# Binder design against an Actinomycetes HTH cro/C1-type domain-containing protein

Target sequence: MILLRRLLGDVLRRQRQRQGRTLREVSSSARVSLGYLSEVERGQKEASSELLSSICDALDVRMSELMREVSDELALAELAESAASDAVPAPMRPVLNPLSVTSVTSVPEERVTIKAPTEAVDVVAA

Starting minibinder: SAAEIERRFDELERMADALSDSPEVEAGGRFSLRLGRRLSRAGRIPEDEARYFLDIMEDILRRAAQ

Predicted complex (target, then binder):
Amino acid sequence: MILLRRLLGDVLRRQRQRQGRTLREVSSSARVSLGYLSEVERGQKEASSELLSSICDALDVRMSELMREVSDELALAELAESAASDAVPAPMRPVLNPLSVTSVTSVPEERVTIKAPTEAVDVVAA
Amino acid sequence: SAAEIERRFDELERMADALSDSPEVEAGGRFSLRLGRRLSRAGRIPEDEARYFLDIMEDILRRAAQ
Repeated sequence: MILLRRLLGDVLRRQRQRQGRTLREVSSSARVSLGYLSEVERGQKEASSELLSSICDALDVRMSELMREVSDELALAELAESAASDAVPAPMRPVLNPLSVTSVTSVPEERVTIKAPTEAVDVVAA
Repeated sequence: SAAEIERRFDELERMADALSDSPEVEAGGRFSLRLGRRLSRAGRIPEDEARYFLDIMEDILRRAAQ
């Protein structure tokens, strides 16, 4: 079973991290508590579409763009749950390797440095 | 219910088709709806999560229609 709120939280966190912004900066701009935003990023809370809009405004991204990234994660999660086909699915481009062990489905792990050769496994080509 | 969720996907895909020039639809509205619909039909998404997805997509499309 796929949990949308977890994938959505992962995408939000990546967007924030790509911009080099802290939870404090984004939560202040979106007018939500730091703890609330942290729970949303970890998939512990479902943010309403209005609250998502505020967070997106704070991150300077469109909700449609956010949901496209979520959809890409859904496609990857679909393949991981099937466990039948190739592990690398929808994106034609190499994902440079999935991250840690079962990286695609954003488990709350410790940001581990796994691949000896490089982090290419998890590196979203940014 | 599954039938309700299916009807909502159908309605939103029609909205997306009617708004084909919108950046929101071009950015991923149709792709997201078709993928979410496929996963929902396959039982890969709990109904509550599918409703959450649909609520978000509806808001996106409604804003684009304005």

All structures were predicted, and each effect on binding reflects a computed interface score rather than a measurement.

## 1. Phe31Asp

Phe31, on the binder's second helix, rested against target Ser71. With aspartate there, the variant scored level with the starting design, which remained the reference. Asp31 made no steady contact, suggesting that the ring had contributed little.

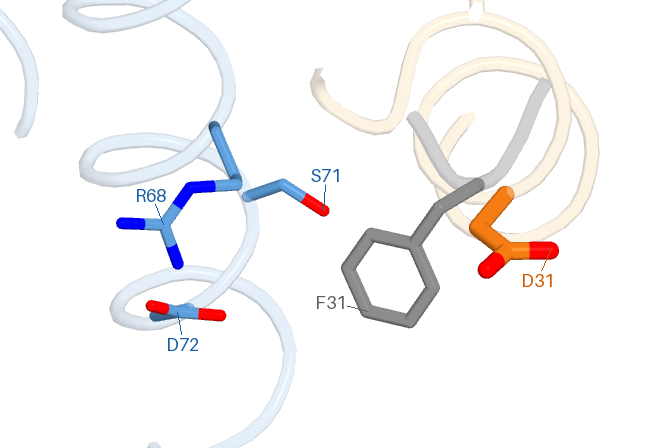
Phe31Asp near target Arg68, Ser71 and Asp72, with the old side chain gray, the new one orange and target residues blue. The close-ups each come from a single predicted structure, whose polar contacts are dashed; the discussion ignores those that don't recur across predictions.

## 2. Tyr52Trp

On the binder's third helix, Tyr52 lay against target Leu4, Arg5, Leu8, Glu46 and Ala47, hydrogen-bonding to the Ala47 backbone. Tryptophan was superior by the score, and this variant became the reference.

Trp52 kept the hydrogen bond and most of the packing, while binder Ala27 gained a backbone hydrogen bond to target Arg68 and binder Ile45 met target Leu4. The broader ring may have filled this partly hydrophobic site better.

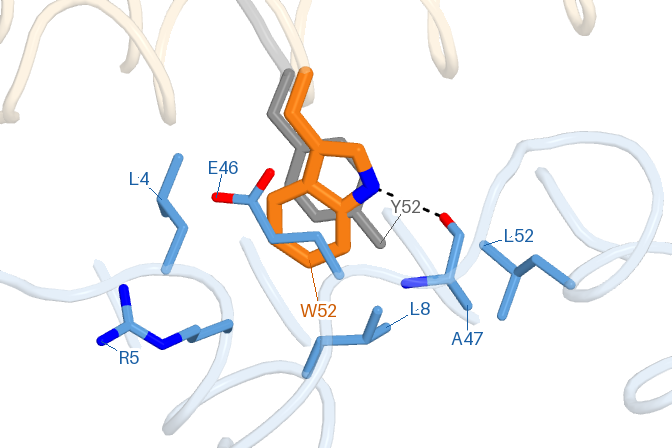
Tyr52Trp among target Leu4, Arg5, Leu8, Glu46 and Ala47.

## 3. Arg38Lys+Arg44Pro+Asp55Asn+Asp59Tyr

Binder Arg38, on helix 2, formed a salt bridge with target Glu78. Loop residue Arg44 paired with target Glu81 and shared a backbone hydrogen bond with Ile2. On helix 3, Asp55 grazed target Ser49 and Asp59 packed against it. Together, the changes were inferior by the score and were dropped.

Both salt bridges disappeared, although Pro44 kept the backbone bond. Asn55 gained a backbone hydrogen bond to target Ser49, and Tyr59 covered more of the target. The lost charge pairs may have outweighed these gains, but no single change could be blamed.

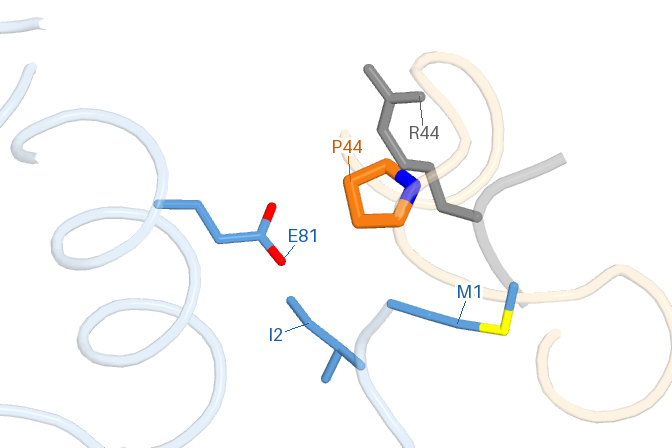
Arg44Pro beside target Met1, Ile2 and Glu81.

## 4. Asp59Phe

Binder Asp59, which touched only target Ser49, was changed alone to phenylalanine. By the score this variant was superior, making it the new reference. Phe59 spread across target Ser49, Glu50, Ser53 and Met63. The ring probably buried more surface, and removing a negative charge near target Glu50 may also have helped.

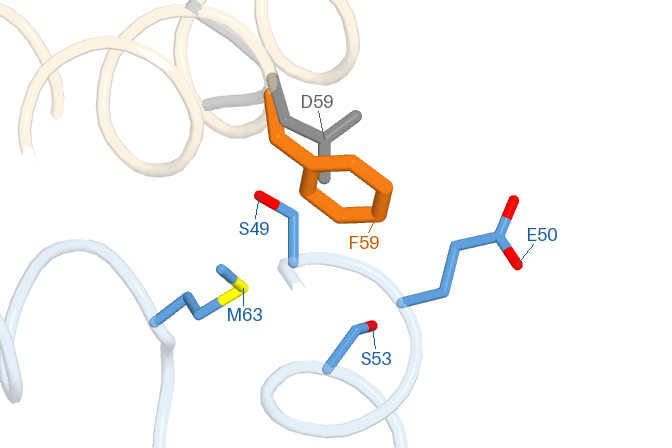
Asp59Phe with target Ser49, Glu50, Ser53 and Met63.

## 5. Leu39Ala

Leu39, on binder helix 2, contacted target Ile2, Leu74 and Glu78. Shortening it to alanine proved superior by the score, and the change was carried forward.

Ala39 touched only target Leu74, and a few helix 2 contacts were lost. In the binder's loop, however, Arg44 now met target Glu78, and Ile45 met target Ile2 and Leu4. The smaller side chain seemingly left room for the loop to settle.

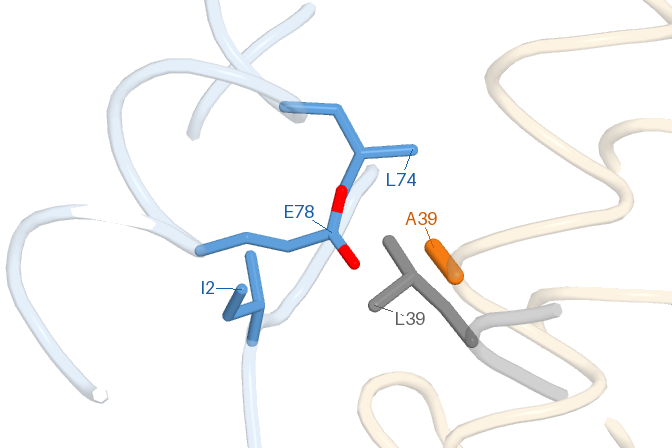
Leu39Ala near target Ile2, Leu74 and Glu78.

## 6. Gly36Ile

Gly36, on binder helix 2, only brushed target Leu74. Isoleucine left the score essentially unchanged, so the reference stood. Ile36 reached target Leu4, Ser71 and Leu74, but binder Arg44, Ile45 and Met67-facing Ile60 gave up contacts with target Ser82, Ile2 and Met67, respectively. Gains and losses probably cancelled.

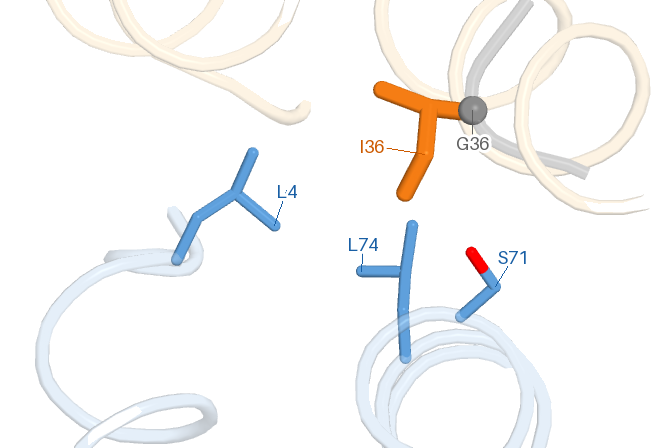
Gly36Ile among target Leu4, Ser71 and Leu74.

## 7. Arg38Lys

Binder Arg38, the salt-bridge partner of target Glu78, became lysine, this time alone. The variant roughly tied with the reference and was not kept. Lys38 preserved the bridge, so either positive side chain appeared to serve.

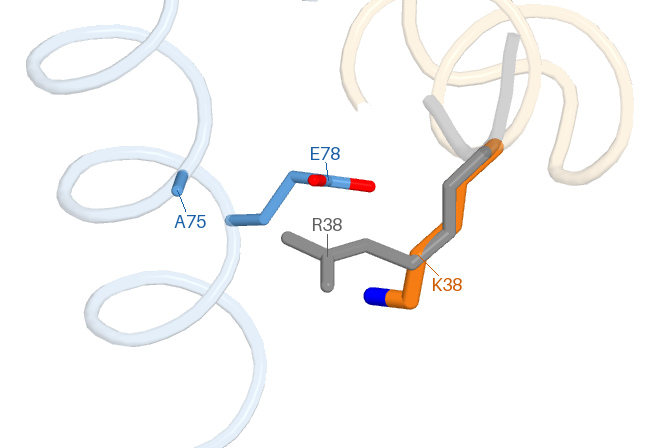
Arg38Lys beside target Ala75 and Glu78.

## 8. Trp52Leu

Binder Trp52 contacted target Leu4, Arg5, Leu8 and Glu46 and bonded to the Ala47 backbone. Leucine was inferior by the score, and tryptophan stayed. Leu52 retained only target Arg5 and Glu46. Unlike tyrosine and tryptophan, it lacked both a broad ring and a side-chain hydrogen-bond donor, which likely explained the decline.

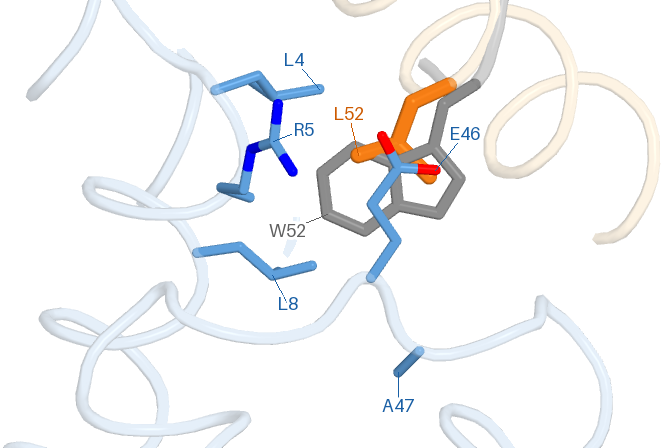
Trp52Leu with target Leu4, Arg5, Leu8, Glu46 and Ala47.

## 9. Ser32Phe

Ser32, on binder helix 2, hydrogen-bonded to target Ser71 and the Met67 backbone. The score rated the phenylalanine variant far inferior. Phe32 lay against target Met67, Val70 and Ser71 but made neither bond, and binder Met57 lost contact with target Met67. A bulky ring apparently could not replace a small hydroxyl group so close to the target helix.

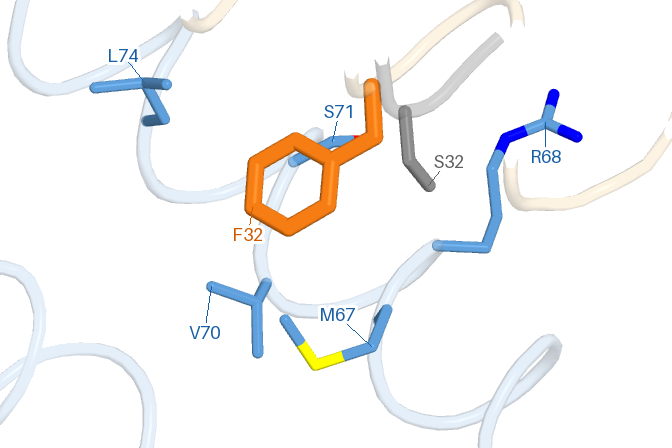
Ser32Phe near target Met67, Val70 and Ser71.

## 10. Glu49Tyr

Glu49, on binder helix 3, touched target Leu3 and Leu4 and hydrogen-bonded to the backbone of Leu4 and Arg5. It also paired with target Arg5 while lying near the like-charged Glu46. Tyrosine came out far inferior by the score.

Tyr49 hydrogen-bonded to target Arg5 but lost the backbone bonds and the salt bridge. Backbone NH groups are exposed at the start of a helix, and glutamate had probably capped them in a way the ring could not.

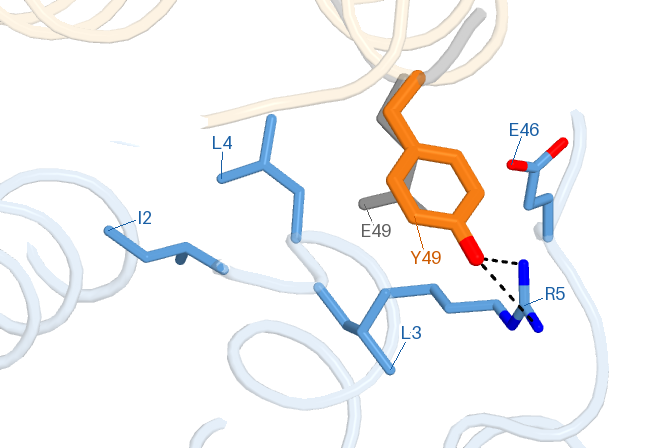
Glu49Tyr beside target Leu3, Leu4, Arg5 and Glu46.

## 11. Arg38Asp

This change reversed the charge of binder Arg38, which paired with target Glu78. The score hardly moved, and the reference was retained. Asp38 made only glancing contact with target Glu78, implying that this salt bridge mattered little, as is common for solvent-exposed pairs.

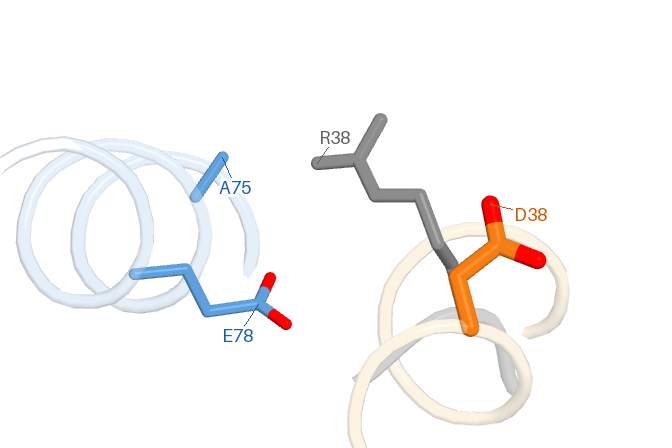
Arg38Asp near target Ala75 and Glu78.

## 12. Glu24Ser+Phe31Val+Glu49Val+Phe53Val

On binder helix 2, Glu24 skimmed target Arg62 and Ser64, and Phe31 now leaned on target Arg68. On helix 3, Glu49 bonded to target Leu4 and Arg5, and Phe53 touched target Leu4 and Met67. The combination was far inferior by the score.

The binder could not be placed reliably, so its new contacts were unknown. Losing the helix cap along with aromatic packing was a plausible cause.

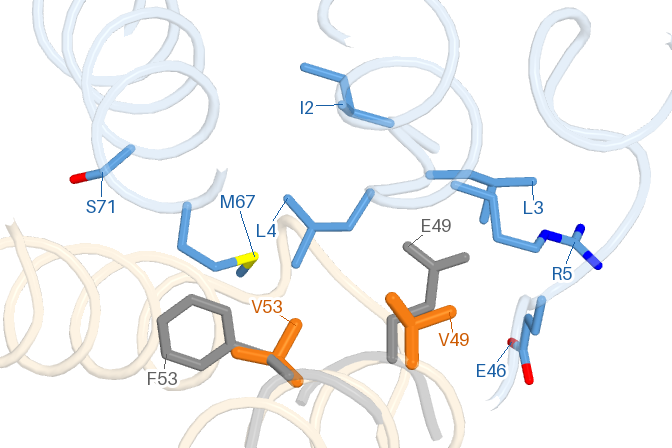
Glu49Val+Phe53Val with target Leu4, Arg5, Glu46 and Met67.

## 13. Ile45Lys

Ile45, in the binder's loop, nestled against target Ile2 and Leu4. Lysine made the design far inferior by the score. Lys45 found no stable partner, and neighbouring Arg44 lost its backbone bond to target Ile2. A charge was probably unwelcome on this hydrophobic patch and displaced the loop.

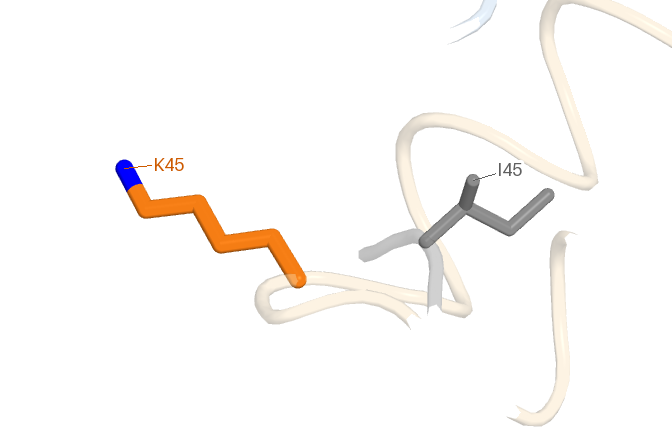
Ile45Lys, with the old binder laid onto the new pose and no target residue near enough to draw.

## 14. Phe31Ser+Arg38Tyr+Ala39Leu+Glu49Asp

Binder Phe31, Arg38 and Ala39 contacted target Arg68, Glu78 and Leu74, respectively, while binder Glu49 held target Leu4 and Arg5. By the score, this variant was far inferior to the reference.

Ser31 and Tyr38 made little or no contact, and Leu39 regained its earlier packing. The shorter Asp49 still bonded to the target's Leu4 backbone but lost Arg5. An incomplete cap and the return of leucine may both have hurt, though their effects were not separated.

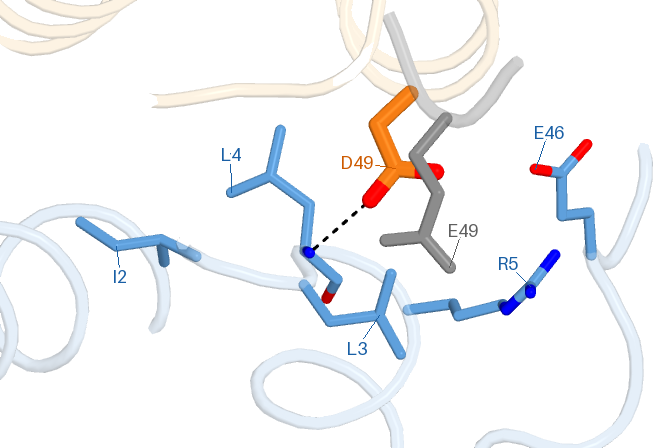
Glu49Asp near target Leu3, Leu4, Arg5 and Glu46.

## 15. Ala39Arg

Binder Ala39 touched only target Leu74. Arginine was far inferior by the score, so alanine remained. Arg39 gained a salt bridge with target Glu81, but binder Arg44 lost its backbone bond to target Ile2 and its contacts with Glu78 and Ser82. As with leucine, bulk here seemed to interfere with the loop.

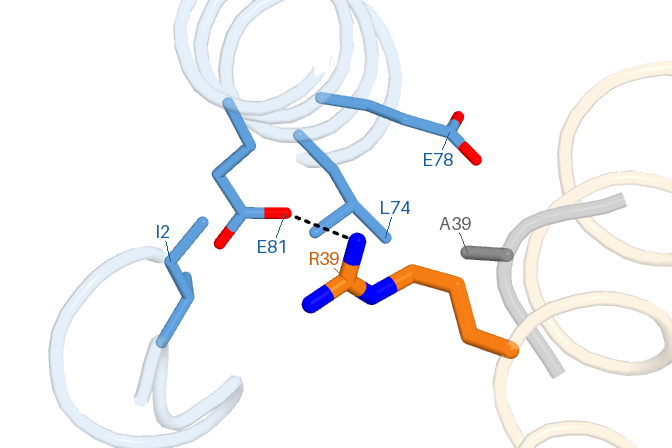
Ala39Arg among target Ile2, Leu74, Glu78 and Glu81.

## 16. Gly28Ala+Phe31Tyr+Glu49Gln+Ile60Met

On binder helix 2, Gly28 grazed target Ser64 and Arg68, and Phe31 rested on that arginine. On helix 3, Glu49 bonded to target Leu4 and Arg5 near Glu46, and Ile60 contacted target Met63, Ser64 and Met67. This set was superior by the score and became the reference.

Gln49 kept both backbone bonds and, although the salt bridge went, replaced the like-charge encounter with a hydrogen bond to target Glu46. Tyr31 lay along target Arg68, Ser71 and Asp72, hydrogen-bonding to the last. Ala28 packed against target Ser64, while Met60 lost target Met67. Reduced repulsion and added hydrogen bonds may have helped, but no change could be credited alone.

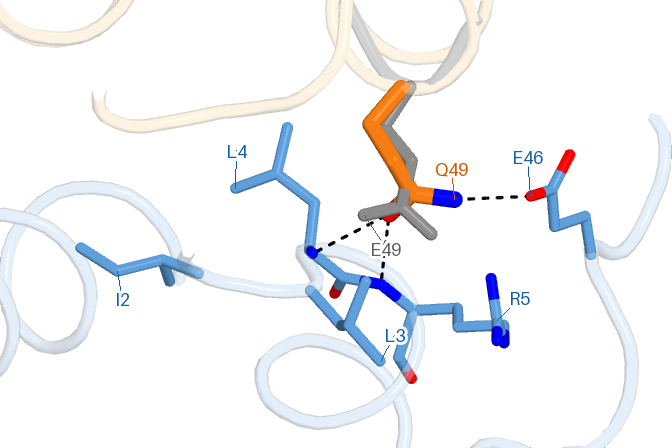
Glu49Gln with target Leu3, Leu4, Arg5 and Glu46.

## 17. Ile45Ser

Binder Ile45, still against target Ile2 and Leu4, became serine. The result was far inferior by the score and was discarded. No dependable binding arrangement was predicted. Taken with the lysine variant, this suggested that the loop needed a hydrophobic anchor.

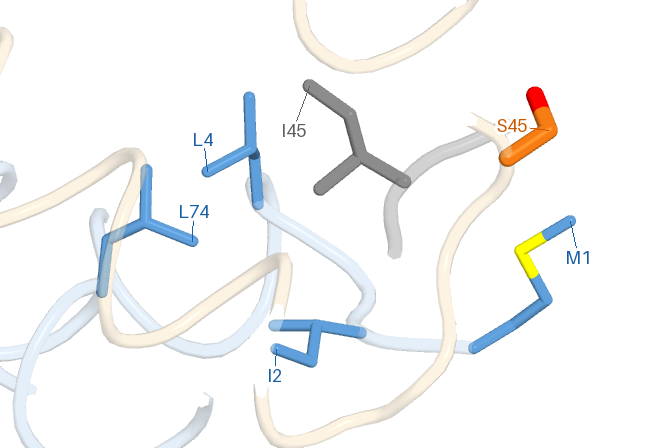
Ile45Ser laid onto the earlier design's pose, with target Met1, Ile2, Leu4 and Leu74.

## The final design

Variant 16 was the best overall, far superior to the start by the score and with a confidently predicted interface. It carried Gly28Ala+Phe31Tyr+Leu39Ala+Glu49Gln+Tyr52Trp+Asp59Phe+Ile60Met.

Final sequence: SAAEIERRFDELERMADALSDSPEVEAAGRYSLRLGRRASRAGRIPEDQARWFLDIMEFMLRRAAQ

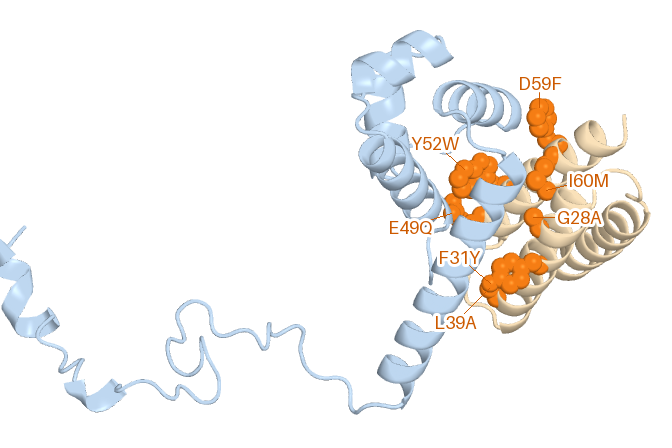
The final complex, with the target pale blue, the binder pale orange and side chains that differ from the start as orange spheres.

## What the predictions favored

Near the target's N-terminus, the predictions favored hydrophobic isoleucine at binder position 45, a large aromatic hydrogen-bond donor at 52, and glutamate or glutamine at 49 to reach the backbone of target Leu4 and Arg5. Elsewhere they favored a small hydrogen-bonding serine at 32, compact alanine at 39 and phenylalanine at 59, against target Ser49, Glu50, Ser53 and Met63. Binder positions 31, 36 and 38 tolerated the single changes tried.

The changes to avoid were polar or charged residues at 45, bulk at 32 or 39, loss of the ring at 52, and side chains at 49 that gave up the backbone bonds. New packing or a new salt bridge did not improve predicted binding when hydrogen bonds to the target's backbone were lost in exchange.